The target is an archaeal protein with a GntR-type helix-turn-helix domain. The site lies on its strands and the neighboring loops and helices, where hydrophobic side chains sit among lysines and glutamates.

Target sequence: MTNHTLHDGLDLKKEILKLAEKKGKIVTTSEIATEFKISWNTAEKALLELTIDNKIERLKKAGVNLWILK

The binder is a nanobody, starting from: DVQLVESGGGLVQPGGSLRLSCAASGDTSRILLKGWYRQAPGKQRELVATILVNGILLYADSVKGRFTISRDNAKNTVYLQMNSLRPEDTAVYYCNAESLLRSGRIVEYWGQGTLVTVSS

Structure prediction before any mutation:
Amino acid sequence: MTNHTLHDGLDLKKEILKLAEKKGKIVTTSEIATEFKISWNTAEKALLELTIDNKIERLKKAGVNLWILK
Amino acid sequence: DVQLVESGGGLVQPGGSLRLSCAASGDTSRILLKGWYRQAPGKQRELVATILVNGILLYADSVKGRFTISRDNAKNTVYLQMNSLRPEDTAVYYCNAESLLRSGRIVEYWGQGTLVTVSS
């Protein structure tokens, strides 16, 4: 597969959306970090970008962000 | 619309156990999560436990290790097993569900509550 230097954020965001669809349209930051072998902060940034793009919505429960695919 | 009915509340001594049930009916196919909240007199309603549709469990710190949320998908029922109960667990316990509508809106549904009293 090709190296993803300039496109890693776009590829990550697309892969997050695919995973959320597969997982019943809801994921956590920790789940994303674990699945894609990235830091929690990197996962959170991508999830916040998807929220800004109006692709997901954040819902906070028990101190944990739940990210819901629209 | 989703209807939620709680049961299983009652009076129990400190250290005892209770199991709460919440049966969901109606349009349950779009539920993202179900859970339990509680409200003690004079306090704000607080989250106790949540189970996500993908199986992830979340607990308030105050109940970790004592309470267990579980579900029976065939019965559209979620349970809260409460062990090692303390007087500070006294509250009305509410079942909650949140659904993702086709419009993209998330809506909340609430039961009427079941009272748990922990007292000697």
């Amino acid at each position: 597969m090709t190296n993803h230097t300039l496109h890693d954020g776009l590829d990550l965001k697309k892969e997050i959306l695919k995973l959320a669809e597969k997982k019943g349209k809801i994921v956590t930051t920790s789940e994303i970090a674990t699945e894609f072998k990235i830091s929690w902060n990197t996962a959170e940034k991508a999830l916040l970008e998807l929220t800004i793009d109006n692709k997901i919505e954040r819902l906070k429960k028990a101190g944990v962000n739940l990210w819901i695919l629209k | 619309d989703v209807q939620l009915v709680e049961s299983g509340g009652g009076l129990v001594q400190p250290g005892g156990s209770l199991r709460l049930s919440c049966a969901a009916s109606g349009d349950t196919s779009r539920i993202l999560l179900k859970g339990w909240y509680r409200q003690a007199p004079g306090k704000q309603r607080e989250l106790v436990a949540t189970i996500l549709v993908n199986g992830i469990l979340l607990y308030a710190d105050s109940v970790k290790g004592r309470f267990t949320i579980s579900r029976d998908n065939a019965k559209n029922t979620v349970y809260l097993q409460m062990n090692s109960l303390r007087p500070e667990d006294t509250a009305v316990y509410y079942c909650n569900a949140e659904s993702l509508l086709r419009s993209g809106r998330i809506v909340e549904y609430w039961g009427q509550g079941t009272l748990v009293t922990v007292s000697s």

Numbering is sequential along each chain, not by an antibody scheme. All structures and binding outcomes here come from computation, and none has been measured. Each design mutates the running best, initially the starting nanobody.

## Design 1: position 54

Binder Asn54, in CDR2, rests against target Lys23 and hydrogen-bonds to the backbone of target Ile26. Mutating asparagine 54 to glutamate likely gives a far poorer binder than the running best. No reliable pose emerges, perhaps because glutamate is longer and cannot donate a hydrogen bond.

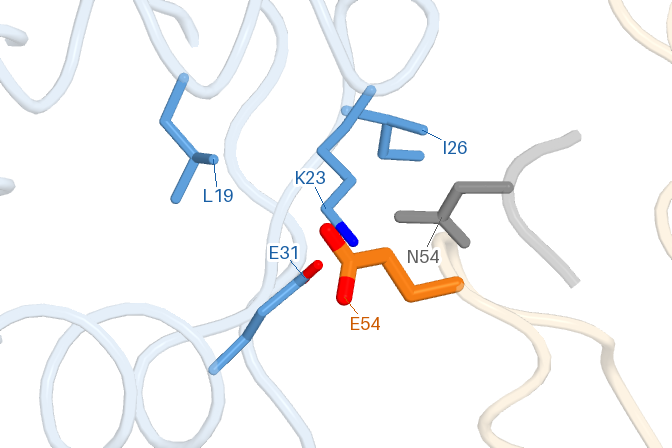
Asparagine 54 (gray) to glutamate (orange), overlaid on the earlier pose, with target Lys23, Ile26 and Glu31 (blue). These views use one predicted model apiece and draw its polar contacts as dashes; only those that persist from model to model count as bonds in the text.

## Design 2: position 52

Binder Leu52, in CDR2, lies against target Ile26 and Leu66. The leucine 52 to tryptophan variant is dropped, with much weaker predicted binding. Its placement is uncertain; this hydrophobic spot may need leucine's particular shape.

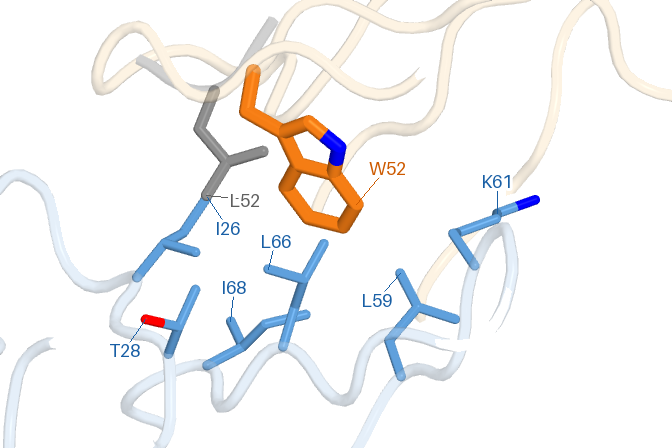
Leucine 52 to tryptophan, with target Ile26, Leu59 and Leu66.

## Design 3: position 104

Binder Gly104, in CDR3, grazes target Glu57. Changing glycine 104 to glutamine is predicted neither to help nor to hurt binding, so glycine stays. Glutamine reaches target Lys70, a contact that apparently adds little.

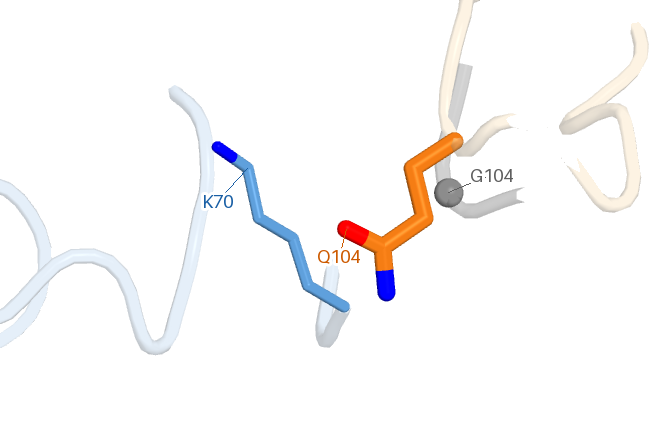
Glycine 104 to glutamine, with target Lys70.

## Design 4: position 106

Binder Ile106, in CDR3, touches target Glu57 and Ile68. Isoleucine 106 to leucine is expected to make a better binder, and becomes the running best. Leucine keeps only the Ile68 contact, while binder Glu108 gains a salt bridge to target Lys61. Moving the side chain's branch may let the loop settle more favorably.

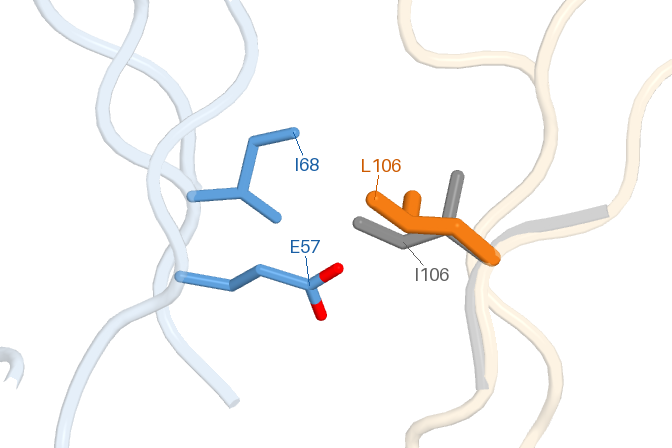
Isoleucine 106 to leucine, with target Glu57 and Ile68.

## Design 5: position 50

Binder Thr50, in CDR2, has no consistent target contact. The threonine 50 to tyrosine variant is set aside, as it is predicted to bind worse. Tyrosine meets target Lys61 and binder Glu98 reaches target Leu59, but binder Leu47 and Leu58 lose target Lys61 and Leu66, respectively. The ring may crowd its neighbors, outweighing relief of a like-charge approach between binder Arg30 and target Lys25.

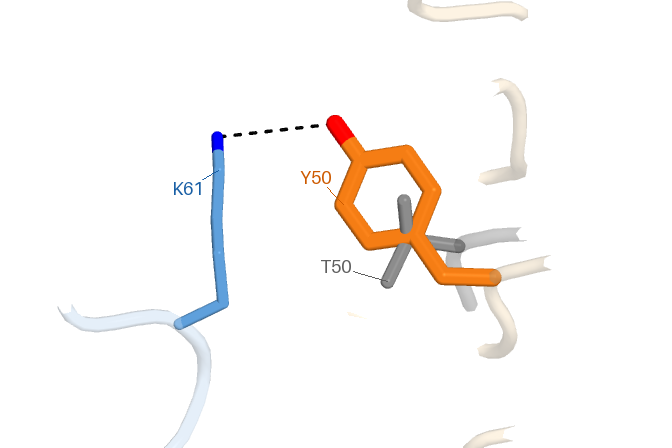
Threonine 50 to tyrosine, with target Lys61.

## Design 6: position 54

In the running best, binder Asn54 hydrogen-bonds to target Glu31 besides contacting Lys23 and the Ile26 backbone. Changing asparagine 54 to glycine greatly hurts predicted binding. There is no dependable pose, plausibly because glycine has no side chain to supply those bonds.

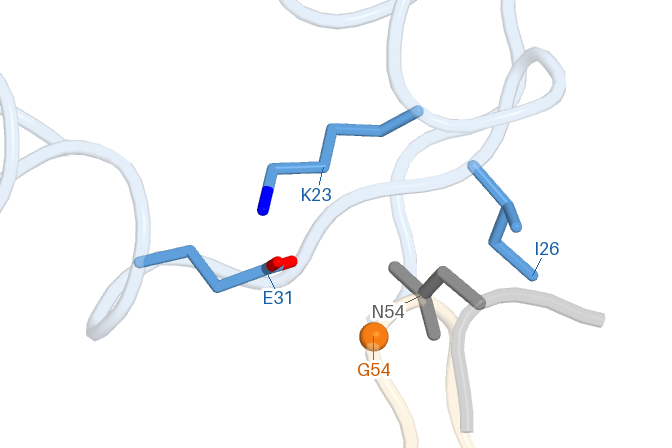
Asparagine 54 to glycine, overlaid on the earlier pose, with target Lys23, Ile26 and Glu31.

## Design 7: positions 54 and 98

This design combines asparagine 54 to tryptophan with glutamate 98 to tyrosine. Binder Asn54 bonds to target Ile26 and Glu31, while Glu98, in CDR3, forms a salt bridge with target Lys61. The result is likely a far poorer binder, and its pose is unresolved. Losing asparagine could suffice, but the two effects cannot be separated.

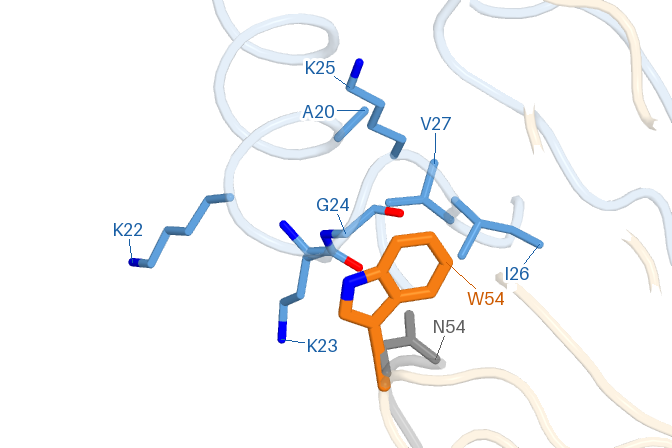
Asparagine 54 to tryptophan, overlaid on the earlier pose, with target Lys23, Gly24 and Ile26.

## Design 8: position 56

Binder Ile56, in CDR2, leans on target Thr28 and Glu31. The isoleucine 56 to aspartate variant is dropped, with far worse computed binding. It cannot be placed reliably; aspartate probably sacrifices packing and repels Glu31.

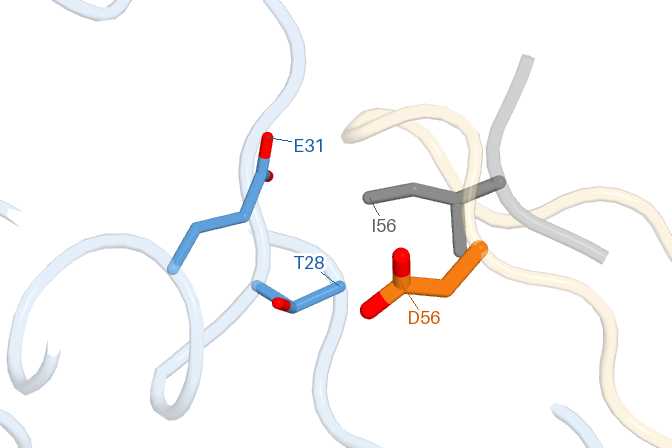
Isoleucine 56 to aspartate, overlaid on the earlier pose, with target Thr28 and Glu31.

## Design 9: position 32

Binder Leu32, in CDR1, sits against target Ile68. Mutating leucine 32 to methionine sharply reduces predicted binding and leaves no trustworthy pose. Both residues are hydrophobic, so leucine's branched, less flexible shape may matter.

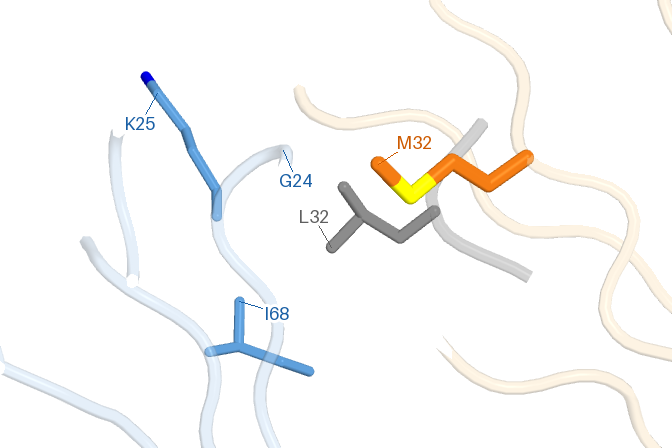
Leucine 32 to methionine, overlaid on the earlier pose, with target Lys25 and Ile68.

## Design 10: position 57

Binder Leu57, in CDR2, makes no lasting target contact. Leucine 57 to alanine is predicted to give a better binder and is carried forward. Alanine also stays off the target, while target Lys61 gains a contact with binder Leu33 and loses its salt bridge to binder Glu108. These shifts do not clearly explain the gain.

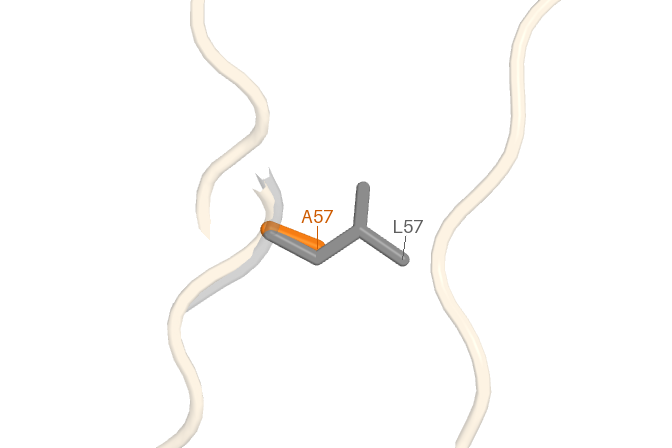
Leucine 57 to alanine, with no target residue near enough to draw.

## Design 11: position 58

Binder Leu58, in CDR2, covers target Val64 and Leu66. The leucine 58 to glutamate variant is discarded, as its modelled binding is much worse. No convincing pose results, probably because burying a charge against hydrophobic residues is costly.

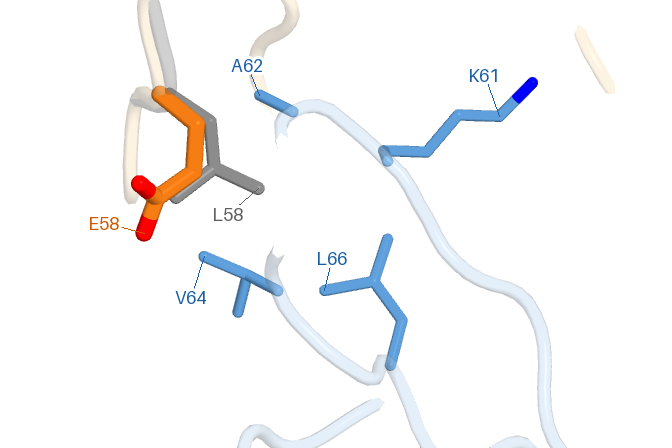
Leucine 58 to glutamate, overlaid on the earlier pose, with target Val64 and Leu66.

## Design 12: position 33

Binder Leu33, in CDR1, now touches target Lys61. Changing leucine 33 to asparagine severely hurts predicted binding. The new contacts are uncertain, but a polar amide may poorly suit lysine's hydrocarbon stem or unsettle the binder's loop.

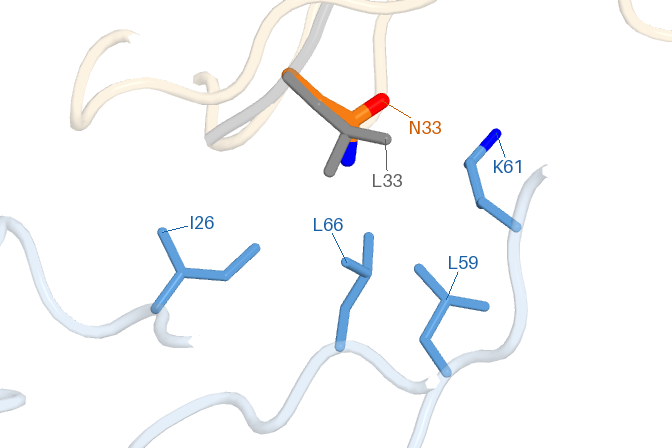
Leucine 33 to asparagine, with target Leu59, Lys61 and Leu66.

## Design 13: positions 52 and 58

Binder Leu52 and Leu58 share target Leu66 and touch target Ile26 and Val64, respectively. Leucine 52 to isoleucine with leucine 58 to phenylalanine likely makes a far poorer binder. No reliable pose is found. Hydrophobicity alone seems insufficient, though either mutation could be responsible.

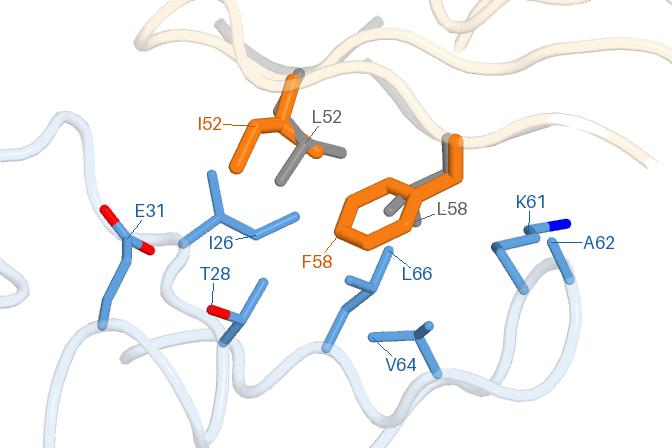
Leucine 52 to isoleucine and leucine 58 to phenylalanine, overlaid on the earlier pose, with target Ile26, Val64 and Leu66.

## Design 14: positions 98 and 108

In the binder's CDR3, Glu98 forms a salt bridge with target Lys61, which Glu108 only brushes. The variant with glutamate 98 to leucine and glutamate 108 to aspartate is predicted to bind better, and both mutations are kept.

Leu98 lightly touches target Leu59, Asp108 makes no stable contact, and binder Gly104 gains a backbone hydrogen bond to target Lys70. Binder Leu33, Leu58 and Leu100 lose target Lys61, Leu66 and Ile68, respectively. A repositioned CDR3 may explain the gain, but neither mutation can be credited alone.

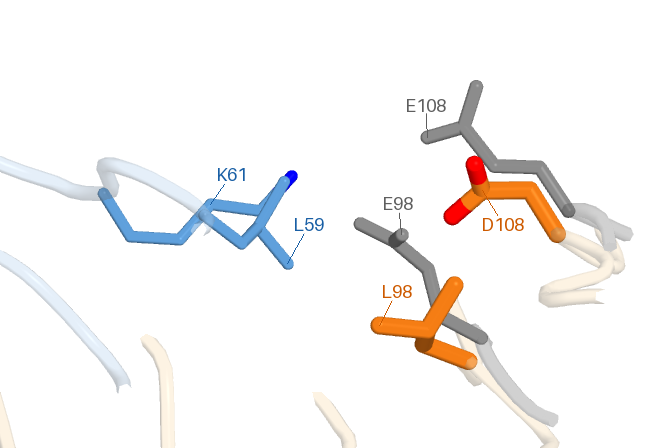
Glutamate 98 to leucine and glutamate 108 to aspartate, with target Leu59 and Lys61.

## Design 15: position 34

Binder Lys34, in CDR1, has no regular target partner. Mutating lysine 34 to methionine leaves predicted binding about the same, so lysine stays. Methionine finds no partner either, and binder Leu58 picks up target Lys61 and Leu66 without evident benefit.

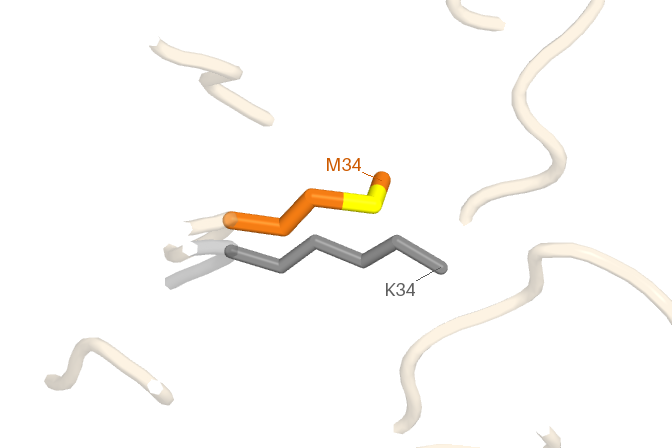
Lysine 34 to methionine, with no target residue near enough to draw.

## Design 16: position 52

Binder Leu52 still rests on target Ile26 and Leu66. Leucine 52 to arginine is expected to make a far poorer binder than the running best.

Arginine touches Ile26, hydrogen-bonds to its backbone and forms a salt bridge with target Glu31. However, binder Asn54 loses its bond to Glu31, and binder Val53 leaves target Gly24. Binder Leu32 moves from target Ile68 to Lys25, and binder Leu33 meets target Leu66. The new polar bonds apparently cannot repay the disruption around them.

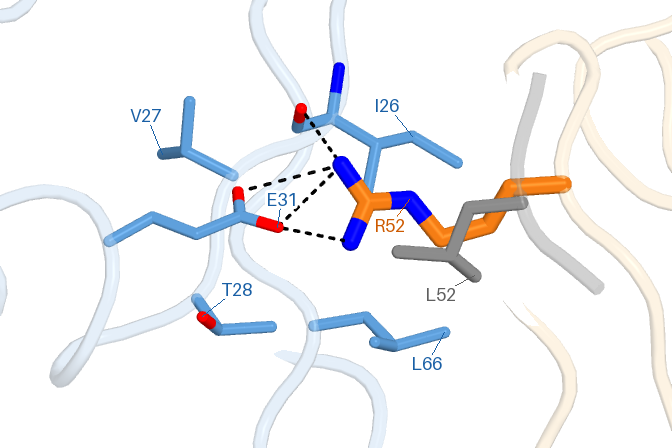
Leucine 52 to arginine, with target Ile26, Glu31 and Leu66.

## Design 17: position 98

Binder Leu98 just reaches target Leu59. The leucine 98 to valine variant is dropped, with weaker predicted binding. Valine has no persistent contact, and the bond from binder Gly104 to target Lys70 disappears. Leucine's extra reach may help position CDR3.

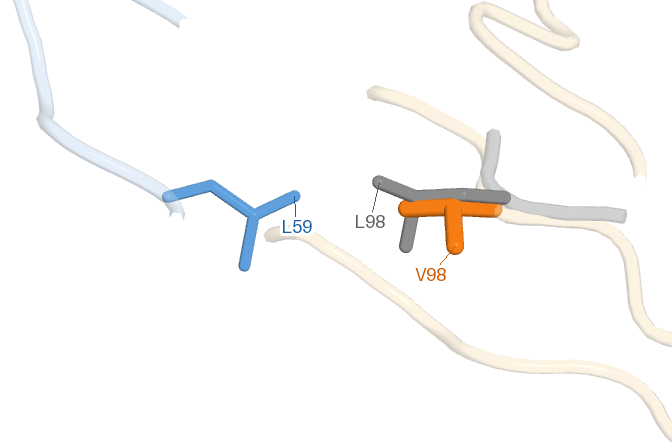
Leucine 98 to valine, with target Leu59.

## What the predictions favor

The overall best is design 14, which carries isoleucine 106 to leucine, leucine 57 to alanine, glutamate 98 to leucine and glutamate 108 to aspartate. It is predicted to bind far better than the start, with moderate confidence in the modelled interface.

Final sequence: DVQLVESGGGLVQPGGSLRLSCAASGDTSRILLKGWYRQAPGKQRELVATILVNGIALYADSVKGRFTISRDNAKNTVYLQMNSLRPEDTAVYYCNALSLLRSGRLVDYWGQGTLVTVSS

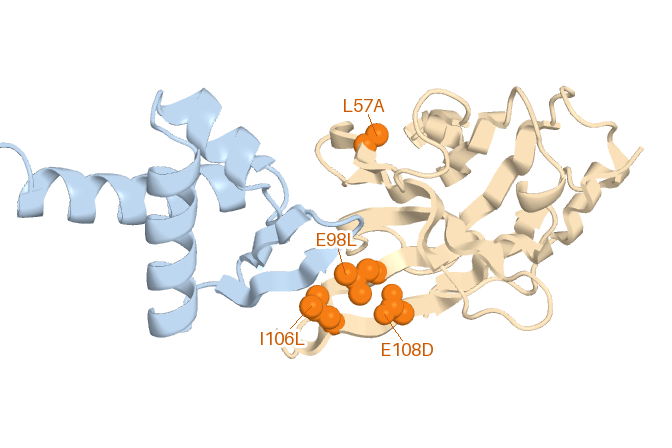
The final complex, with the target pale blue, the binder pale orange and side chains that differ from the start as orange spheres.

The predictions favor closely fitted aliphatic side chains around a small polar anchor. That anchor is binder Asn54, whose amide bonds to target Glu31 and the Ile26 backbone. Binder Leu52 covers target Ile26 and Leu66, Ile56 meets target Glu31, Leu58 meets target Val64, and Leu32 and Leu106 share target Ile68. Framework Tyr37 and Leu47 hold target Lys61, though neither is varied here.

Elsewhere in the binder, the predictions prefer leucine at 33, alanine at 57, and leucine at 98 together with aspartate at 108. They disfavor replacing Asn54, putting charges at 52, 56 or 58, and adding large rings at 50 or 52. Even a mild hydrophobic swap, as at 32, can be costly, and extra contacts are no sure gain when they displace existing ones.